# Designing a minibinder against the enamine deaminase RidA

The target is RidA, an enamine deaminase from an unclassified member of the Deltaproteobacteria. The binder is an 89-residue miniprotein.

Target sequence: MRKSIGKVYHAGGRMPWGEGAVARGTFVFLSGTTGRDPETDLCPPSMGEQTLMCWDRIKESLEKVGTSCKNIVQRVTYVTDMDEWFSHGLLFQNRWMAKNCPELLDDEPGSALIGVTRLALREMKVEIMVVAVIPE

Starting binder: GLSVKLLKAKESEDGRSLFFEVEVKDDDNRVILYVIIYSHGNFIIQMLKIESLNGDDDDDELDEFLEKVAAEKYKIVEKILELFRERKR

Computed backbone of the complex, before any changes:
Amino acid sequence: MRKSIGKVYHAGGRMPWGEGAVARGTFVFLSGTTGRDPETDLCPPSMGEQTLMCWDRIKESLEKVGTSCKNIVQRVTYVTDMDEWFSHGLLFQNRWMAKNCPELLDDEPGSALIGVTRLALREMKVEIMVVAVIPE
Amino acid sequence: GLSVKLLKAKESEDGRSLFFEVEVKDDDNRVILYVIIYSHGNFIIQMLKIESLNGDDDDDELDEFLEKVAAEKYKIVEKILELFRERKR
């Protein structure tokens, strides 16, 4: 079982995150995923492109263990530039989700967004860490 | 260039937040954005829907259009605020 607690509103406007999720089943705890392309071993240059790569890689990791992105219960997003996230990364995240997993937009998990000085390598702009469930 | 049209607008009761649904388009593509603009100048831009105006969606063309939209973010925000002020007159 996996269920969103609900949407978050601030002063009557919808926020780009959900309140959280309730779940029962086997939990999958992924390591943080960066925008490094596993084929080229390079990060694409933009935050949006790295965000697309993060989600492609997260999707593949969850599928290996018999679940999918719609069963994500919590995510934490680490970014090196908060303004670039809100004007570029988030747009491409929305694009990826609309195409590949609209449940992440409509039935949101819990989340946090955190600005950091640096990620492990200088070219890394975004890292996403997820917890998912294989529902019972 | 990009054209901007306000579809929906809402002001928070304390006046510190503005919420917009907007259409941004060029000759070939359009995107529906949900934009939050705070009184201190920060903004959040979300994509709600993106599509070709010519009937056939091509992922590479839509991604290129979304890059163009992101590159023009400050001009788009300024245009949203201009259109909103005109509505309130």

The site has two parts. A largely helical stretch of the target, from Asp83 to Lys99, presents the hydrophobic Phe86, Leu90, Leu91 and Phe92 among polar residues such as Ser87, His88, Asn94 and Arg95. The binder meets it mainly with its fourth strand and first helix. The second part, a target loop from His10 to Pro16, lies against the binder's strands.

All structures and binding changes described here come from computation, and none has been checked by experiment. Each design is compared with its parent, the best design up to that point.

## Asn42Lys

Asn42Lys is predicted to strengthen binding. On the binder's fourth strand, Asn42 has no stable contact with the target, whereas lysine forms a salt bridge with the target's Asp83. Its greater reach and positive charge probably put an idle position to use. This design becomes the parent.

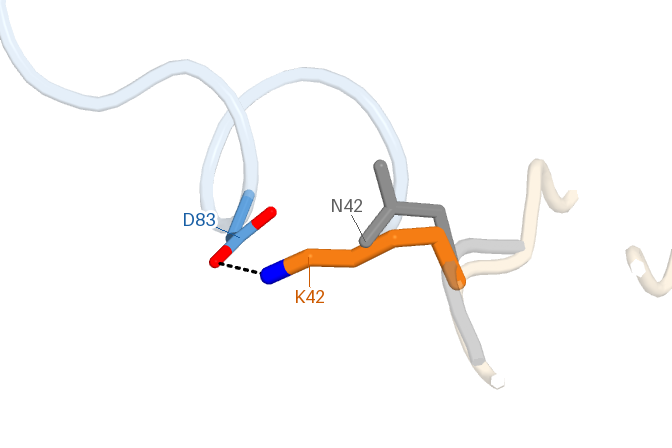
Asn42Lys beside target Asp83, with the old side chain in gray, the new one in orange and target residues in blue. Dashes in these pictures mark polar contacts in a single prediction; the discussion ignores those that don't recur across predictions.

## Met47Thr

A large loss of binding is predicted for Met47Thr. Methionine, also on the fourth strand, lies against the target's Asn94 and Arg95, and its backbone hydrogen-bonds to Asn94. Threonine keeps that bond but trades the packing for contact with target Leu91, including a hydrogen bond to its backbone. The short, branched side chain seems unable to cover the same surface, and Met47 stays.

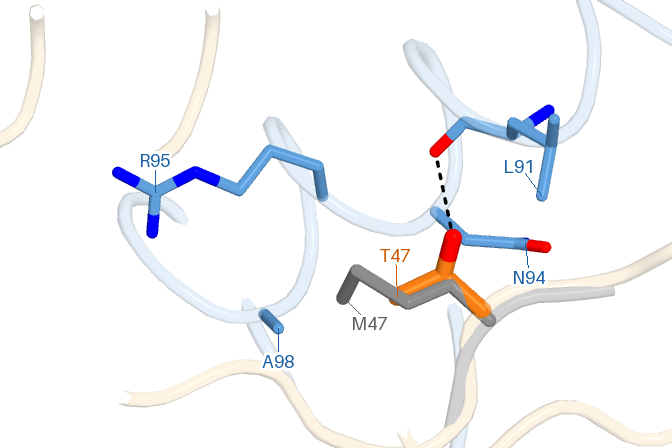
Met47Thr with target Leu91, Asn94, Arg95 and Ala98.

## Glu13Lys

Glu13Lys leaves predicted binding essentially unchanged. Neither side chain makes a lasting target contact from this binder loop, which may be why reversing the charge matters so little. The mutation is not carried forward.

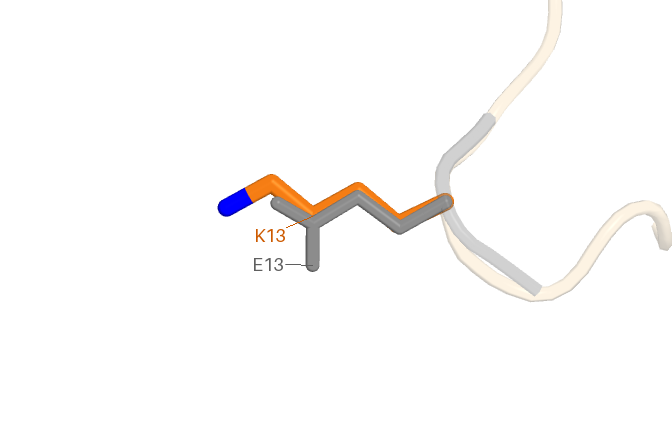
Glu13Lys, with no target residue near enough to be drawn.

## Met47Phe

Met47Phe is predicted to weaken binding greatly. The ring keeps methionine's contacts and also reaches the target's Leu91 and Ala98, but binder Ile45 loses its contact with Leu91. A rigid ring may crowd this spot and disturb its neighbors, so touching more of the target need not mean fitting it better. The parent is retained.

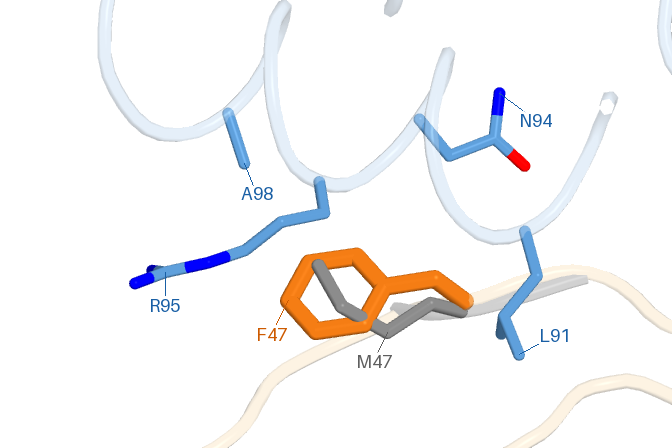
Met47Phe among target Leu91, Asn94, Arg95 and Ala98.

## Ala70Leu

With Ala70Leu, binding is predicted to weaken sharply. Alanine on the binder's first helix sits against the target's His88, and leucine extends to Leu91 and Phe92 as well. Those hydrophobic partners look suitable, and the contacts show no obvious penalty. One possibility is that the helix lies too close to the target here for a larger side chain. Alanine is kept.

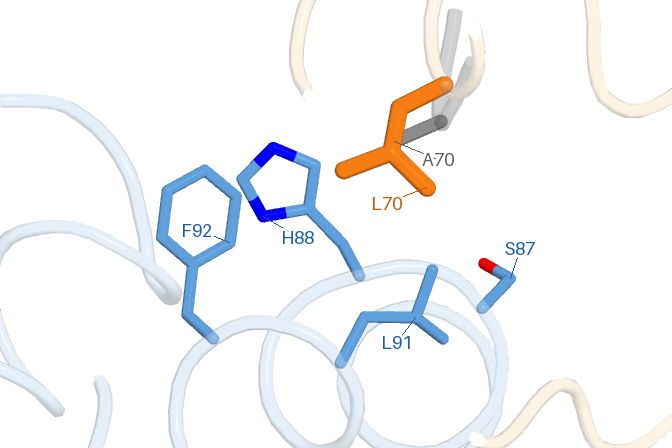
Ala70Leu with target Ser87, His88, Leu91 and Phe92.

## Leu66Gln

Leu66Gln is predicted to weaken binding severely. From the first helix, leucine nestles against the target's Leu91, Phe92 and Arg95. The mutant complex cannot be modelled reliably, so its contacts are unknown. A polar amide would plausibly be a poor match for this greasy patch, and the parent stands.

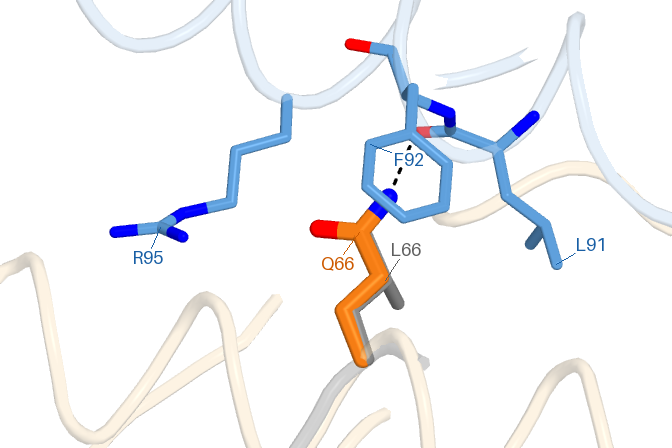
Leu66Gln near target Leu91, Phe92 and Arg95.

## Tyr34Leu

The prediction for Tyr34Leu is much weaker binding. Tyrosine on the binder's third strand rests against the target's Arg14 and hydrogen-bonds to its backbone. Leucine, shorter and without a hydroxyl, does neither and only grazes target Leu91. The binder also loses the contacts of Ile45 with Leu91 and Leu62 with Arg95, along with the Met47 bond to Asn94. Tyrosine may therefore help seat the whole binder, and it is retained.

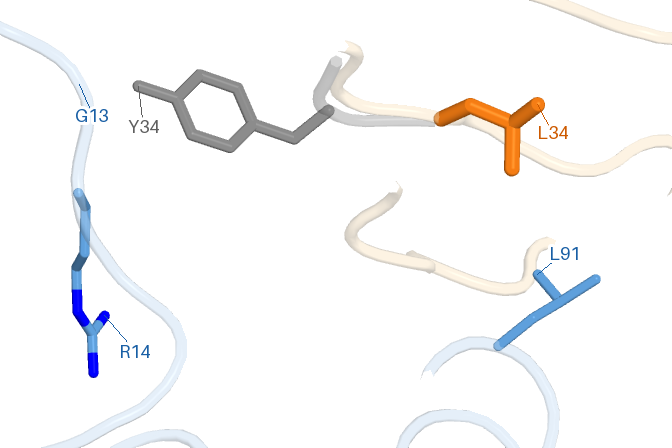
Tyr34Leu with target Gly13, Arg14 and Leu91.

## Phe43Asn

Phe43Asn is predicted to weaken binding substantially. This fourth-strand phenylalanine only brushes the target's Phe86 and Ser87, and asparagine still brushes Phe86. The larger changes are elsewhere: binder Lys42 loses its salt bridge to Asp83, Gln46 leaves Leu90, and Ile50 leaves Arg95. The ring may hold the strand in position for these neighbors. The mutation is dropped.

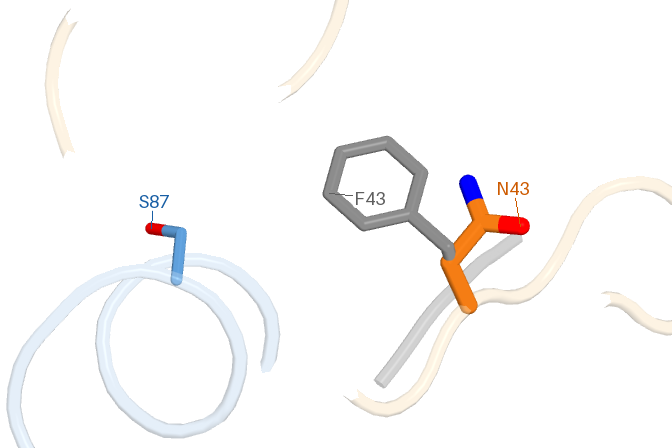
Phe43Asn beside target Ser87.

## Leu66Val

Leu66Val is also predicted to weaken binding greatly. Valine touches the same target residues as leucine, Leu91, Phe92 and Arg95, while binder Gln46 and Ile50 lose their contacts with Leu90 and Arg95. Valine is shorter and less comfortable in a helix, so it may fit more loosely. Together with the glutamine result, this suggests that both shape and hydrophobicity matter. Leu66 remains.

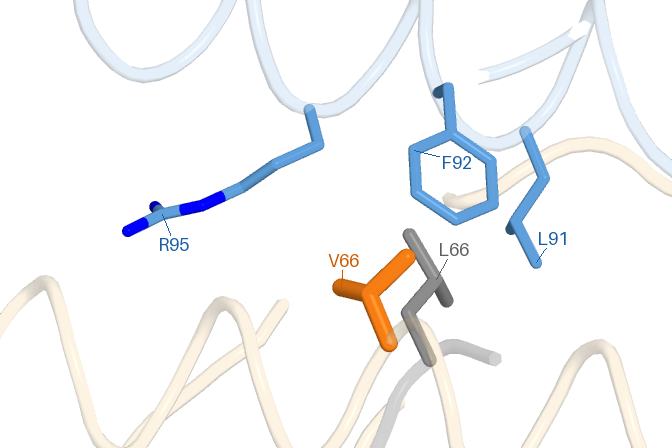
Leu66Val against target Leu91, Phe92 and Arg95.

## Met47Gln

For Met47Gln, predicted binding falls steeply. Glutamine keeps the backbone bond to the target's Asn94 and the contact with Arg95, and adds a hydrogen bond to the Leu91 backbone, but it no longer lies against Asn94. Since threonine and phenylalanine also fare badly, the position seems to need methionine's combination of length, flexibility and nonpolar character. The parent is unchanged.

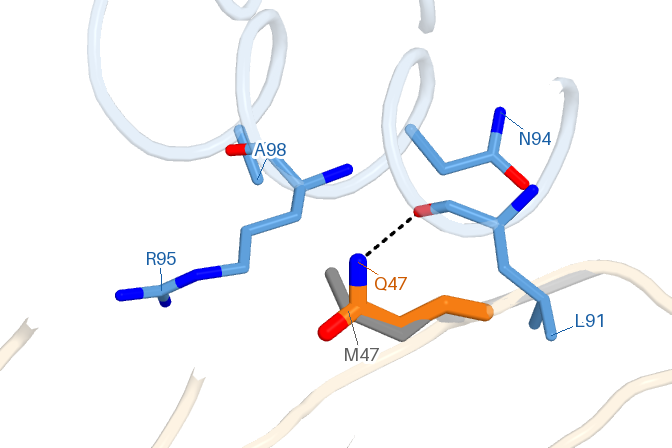
Met47Gln with target Leu91, Asn94, Arg95 and Ala98.

## Ile45Lys

Ile45Lys is predicted to weaken binding by a wide margin. Isoleucine on the fourth strand touches the target's Leu91 and forms a backbone-to-backbone hydrogen bond with Phe86. Lysine loses both and rests on Ser87 instead, while binder Lys10 loses its bond to target Gly12. A charged group is probably unwelcome beside Leu91 and may shift the strand. It is not adopted.

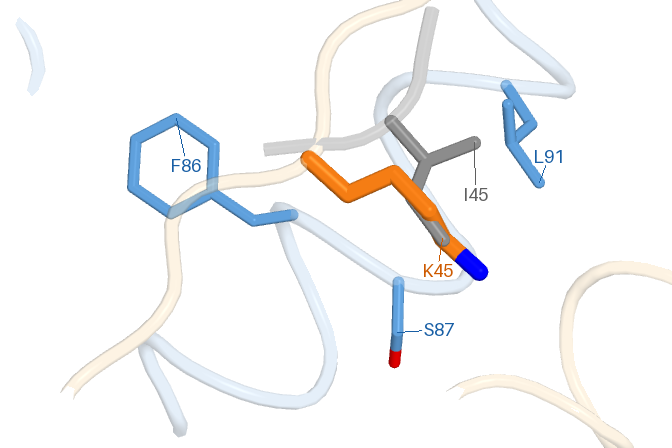
Ile45Lys with target Phe86, Ser87 and Leu91.

## Ile45Leu

Ile45Leu is predicted to strengthen binding. Leucine preserves both the backbone bond to the target's Phe86 and the contact with Leu91, and it also reaches Ser87. Lysine touches Ser87 too, so that contact alone cannot explain the gain. More likely, moving the branch one carbon outward improves the fit while keeping the position hydrophobic. The new parent carries Asn42Lys + Ile45Leu.

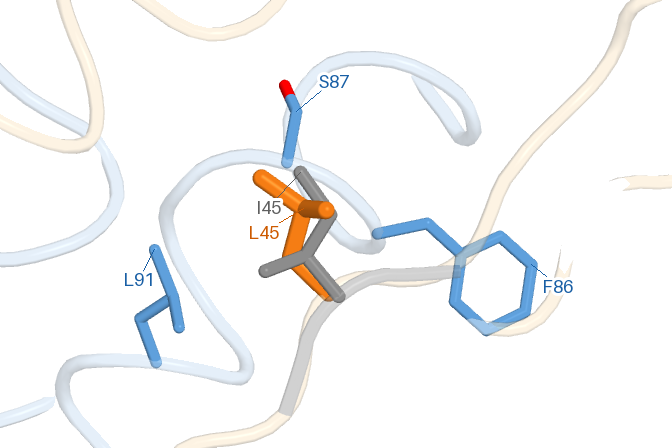
Ile45Leu against target Phe86, Ser87 and Leu91.

## Ile50Lys

Weaker binding is predicted for Ile50Lys. Isoleucine, farther along the fourth strand, leans on the target's Arg95, whereas lysine finds no lasting partner. Binder Leu66 also loses contact with target Leu91. The mutation probably sacrifices useful packing while bringing a positive charge near the arginine, and new contacts from binder Glu13 to target Ala11 and Gly12 do not compensate. Ile50 is kept.

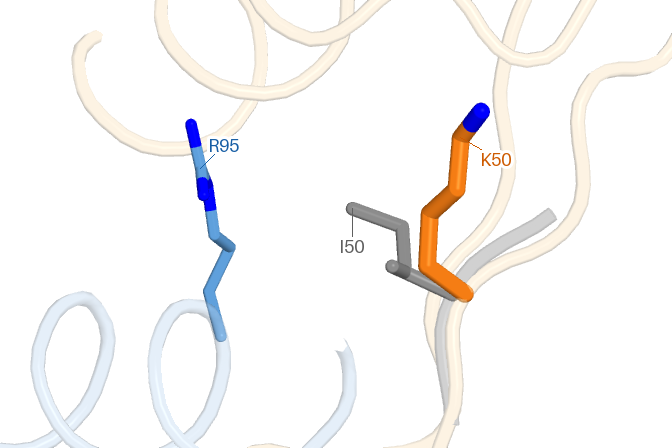
Ile50Lys beside target Arg95.

## Leu33Pro

Leu33Pro is predicted to weaken binding drastically. This third-strand leucine makes only glancing contact with the target's Leu91, and proline makes no persistent contact. Next door, binder Tyr34 loses its hold on target Arg14, and Lys10 loses its bond to Gly12. Proline lacks a backbone NH and restricts the chain, so it probably distorts the sheet that presents these residues. The parent stands.

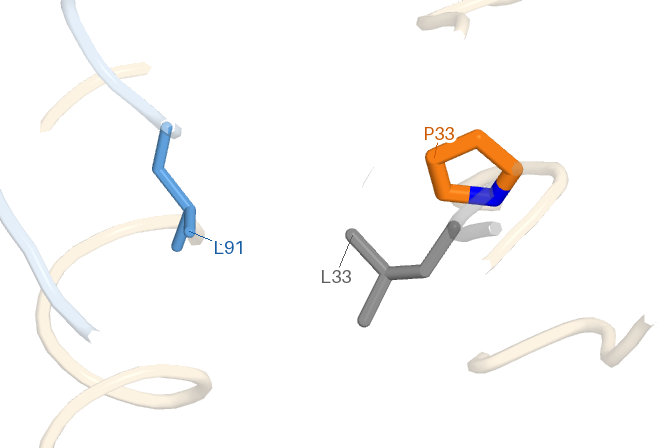
Leu33Pro near target Leu91.

## Glu67Gln

Glu67Gln is predicted to weaken binding. Glutamate on the first helix hydrogen-bonds to the target's His88 and touches Phe92, but also sits near the like-charged Glu49. Glutamine removes that apparent repulsion and keeps both interactions, so the contacts do not readily explain the loss. A charged carboxylate may simply be the better partner for His88. Glu67 stays.

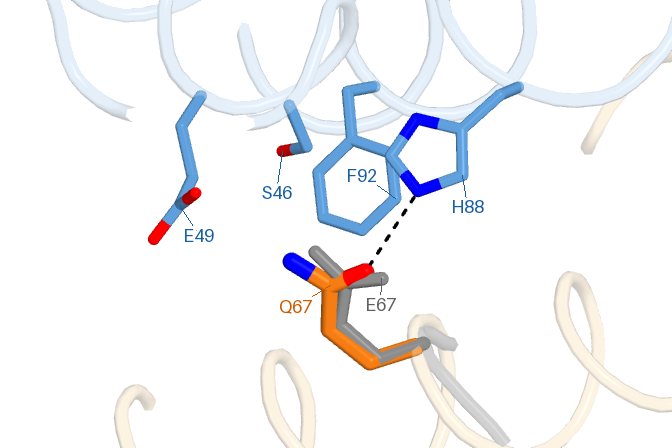
Glu67Gln with target Ser46, Glu49, His88 and Phe92.

## Lys73Ile

Predicted binding weakens with Lys73Ile. Lysine on the first helix lies along the target's Ser87 and hydrogen-bonds to it, while isoleucine keeps only the packing. Binder Leu45 also loses its backbone bond to target Phe86. New contacts with the target loop, from binder Ile44 and Gln46, do not make up the difference. A long side chain with a polar tip seems better suited here, and lysine is retained.

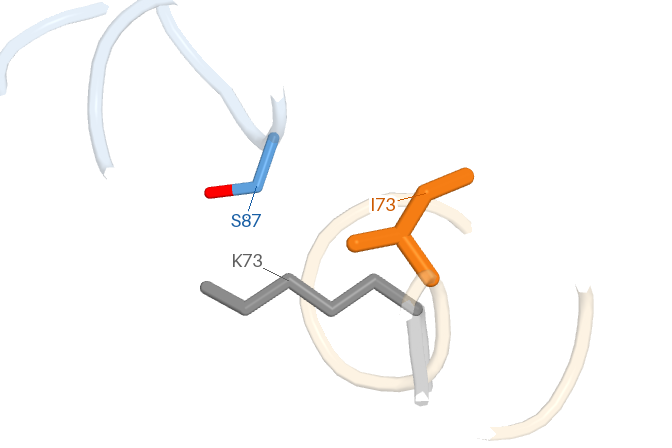
Lys73Ile beside target Ser87.

## Tyr74Lys

Tyr74Lys has no appreciable effect on predicted binding. Neither residue engages the target from this position on the first helix. The neighboring binder Lys73 loses its hydrogen bond to target Ser87, which suggests that this bond alone does not account for the Lys73Ile result. The parent keeps its tyrosine.

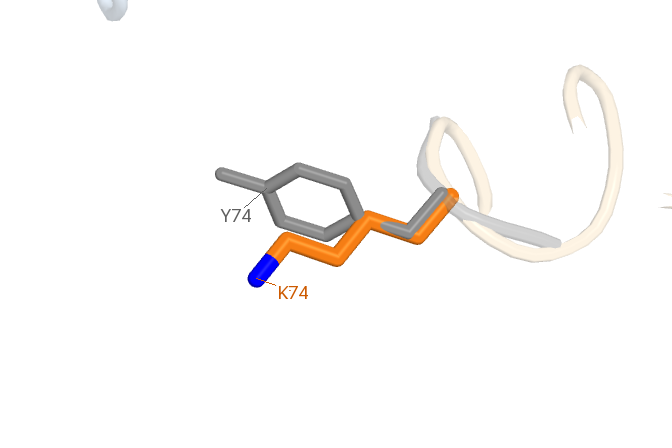
Tyr74Lys, with no target residue close enough to be shown.

## Leu62Phe

Leu62Phe is predicted to weaken binding considerably. Both side chains touch the target's Arg95 from the first helix, but with phenylalanine, binder Ile50 loses contact with Arg95 and Leu66 with Leu91. The bulkier ring may displace these neighbors from the target helix. The mutation is not kept.

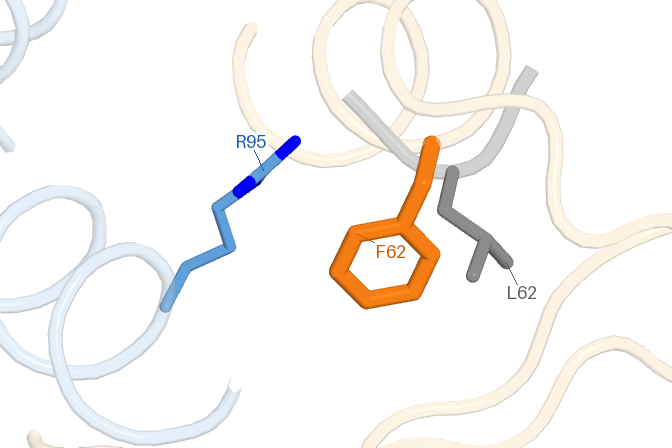
Leu62Phe against target Arg95.

## The final design: Asn42Lys + Ile45Leu

The best design carries Asn42Lys + Ile45Leu. It is predicted to bind much more strongly than the starting binder, and its interface is modelled with confidence.

Final binder: GLSVKLLKAKESEDGRSLFFEVEVKDDDNRVILYVIIYSHGKFILQMLKIESLNGDDDDDELDEFLEKVAAEKYKIVEKILELFRERKR

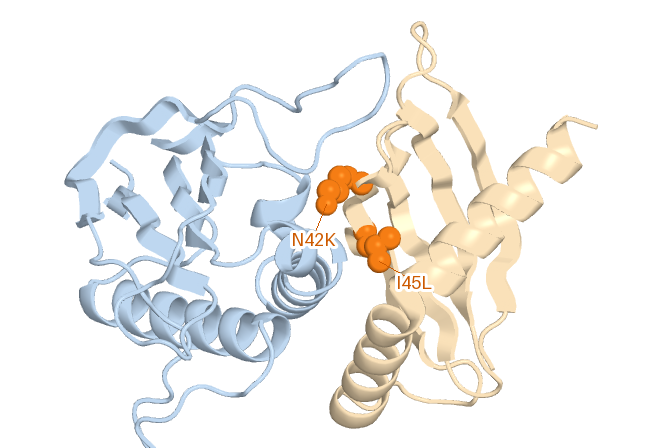
The final complex, with the target in pale blue, the binder in pale orange and the side chains that differ from the start as orange spheres.

## What this target wants from a binder

The predictions favor closely fitted nonpolar side chains around the target's Leu91, Phe92 and Arg95. On the binder, that means leucine at 45, 62 and 66, methionine at 47 and isoleucine at 50, with a small alanine at 70 facing target His88. Backbone hydrogen bonds from binder positions 45 and 47 to target Phe86 and Asn94 accompany this packing.

Around that core, they favor polar groups with the reach to meet a partner: binder Lys42 for target Asp83, Glu67 for His88, Lys73 for Ser87, and Tyr34 for the Arg14 backbone. Binder Asp59 and Asp63 form salt bridges with target Arg95, and Asp59 also with Lys99, although neither aspartate is tested by mutation.

The predictions argue against extra bulk at binder positions 47, 62 and 70, shorter side chains at 47 and 66, and polar or charged replacements at 45, 47, 50 and 66. They also favor leaving Leu33 and Phe43 in place, probably because these support the strands that meet the target. Lysine at 13 or 74, away from the contact surface, brings no predicted gain.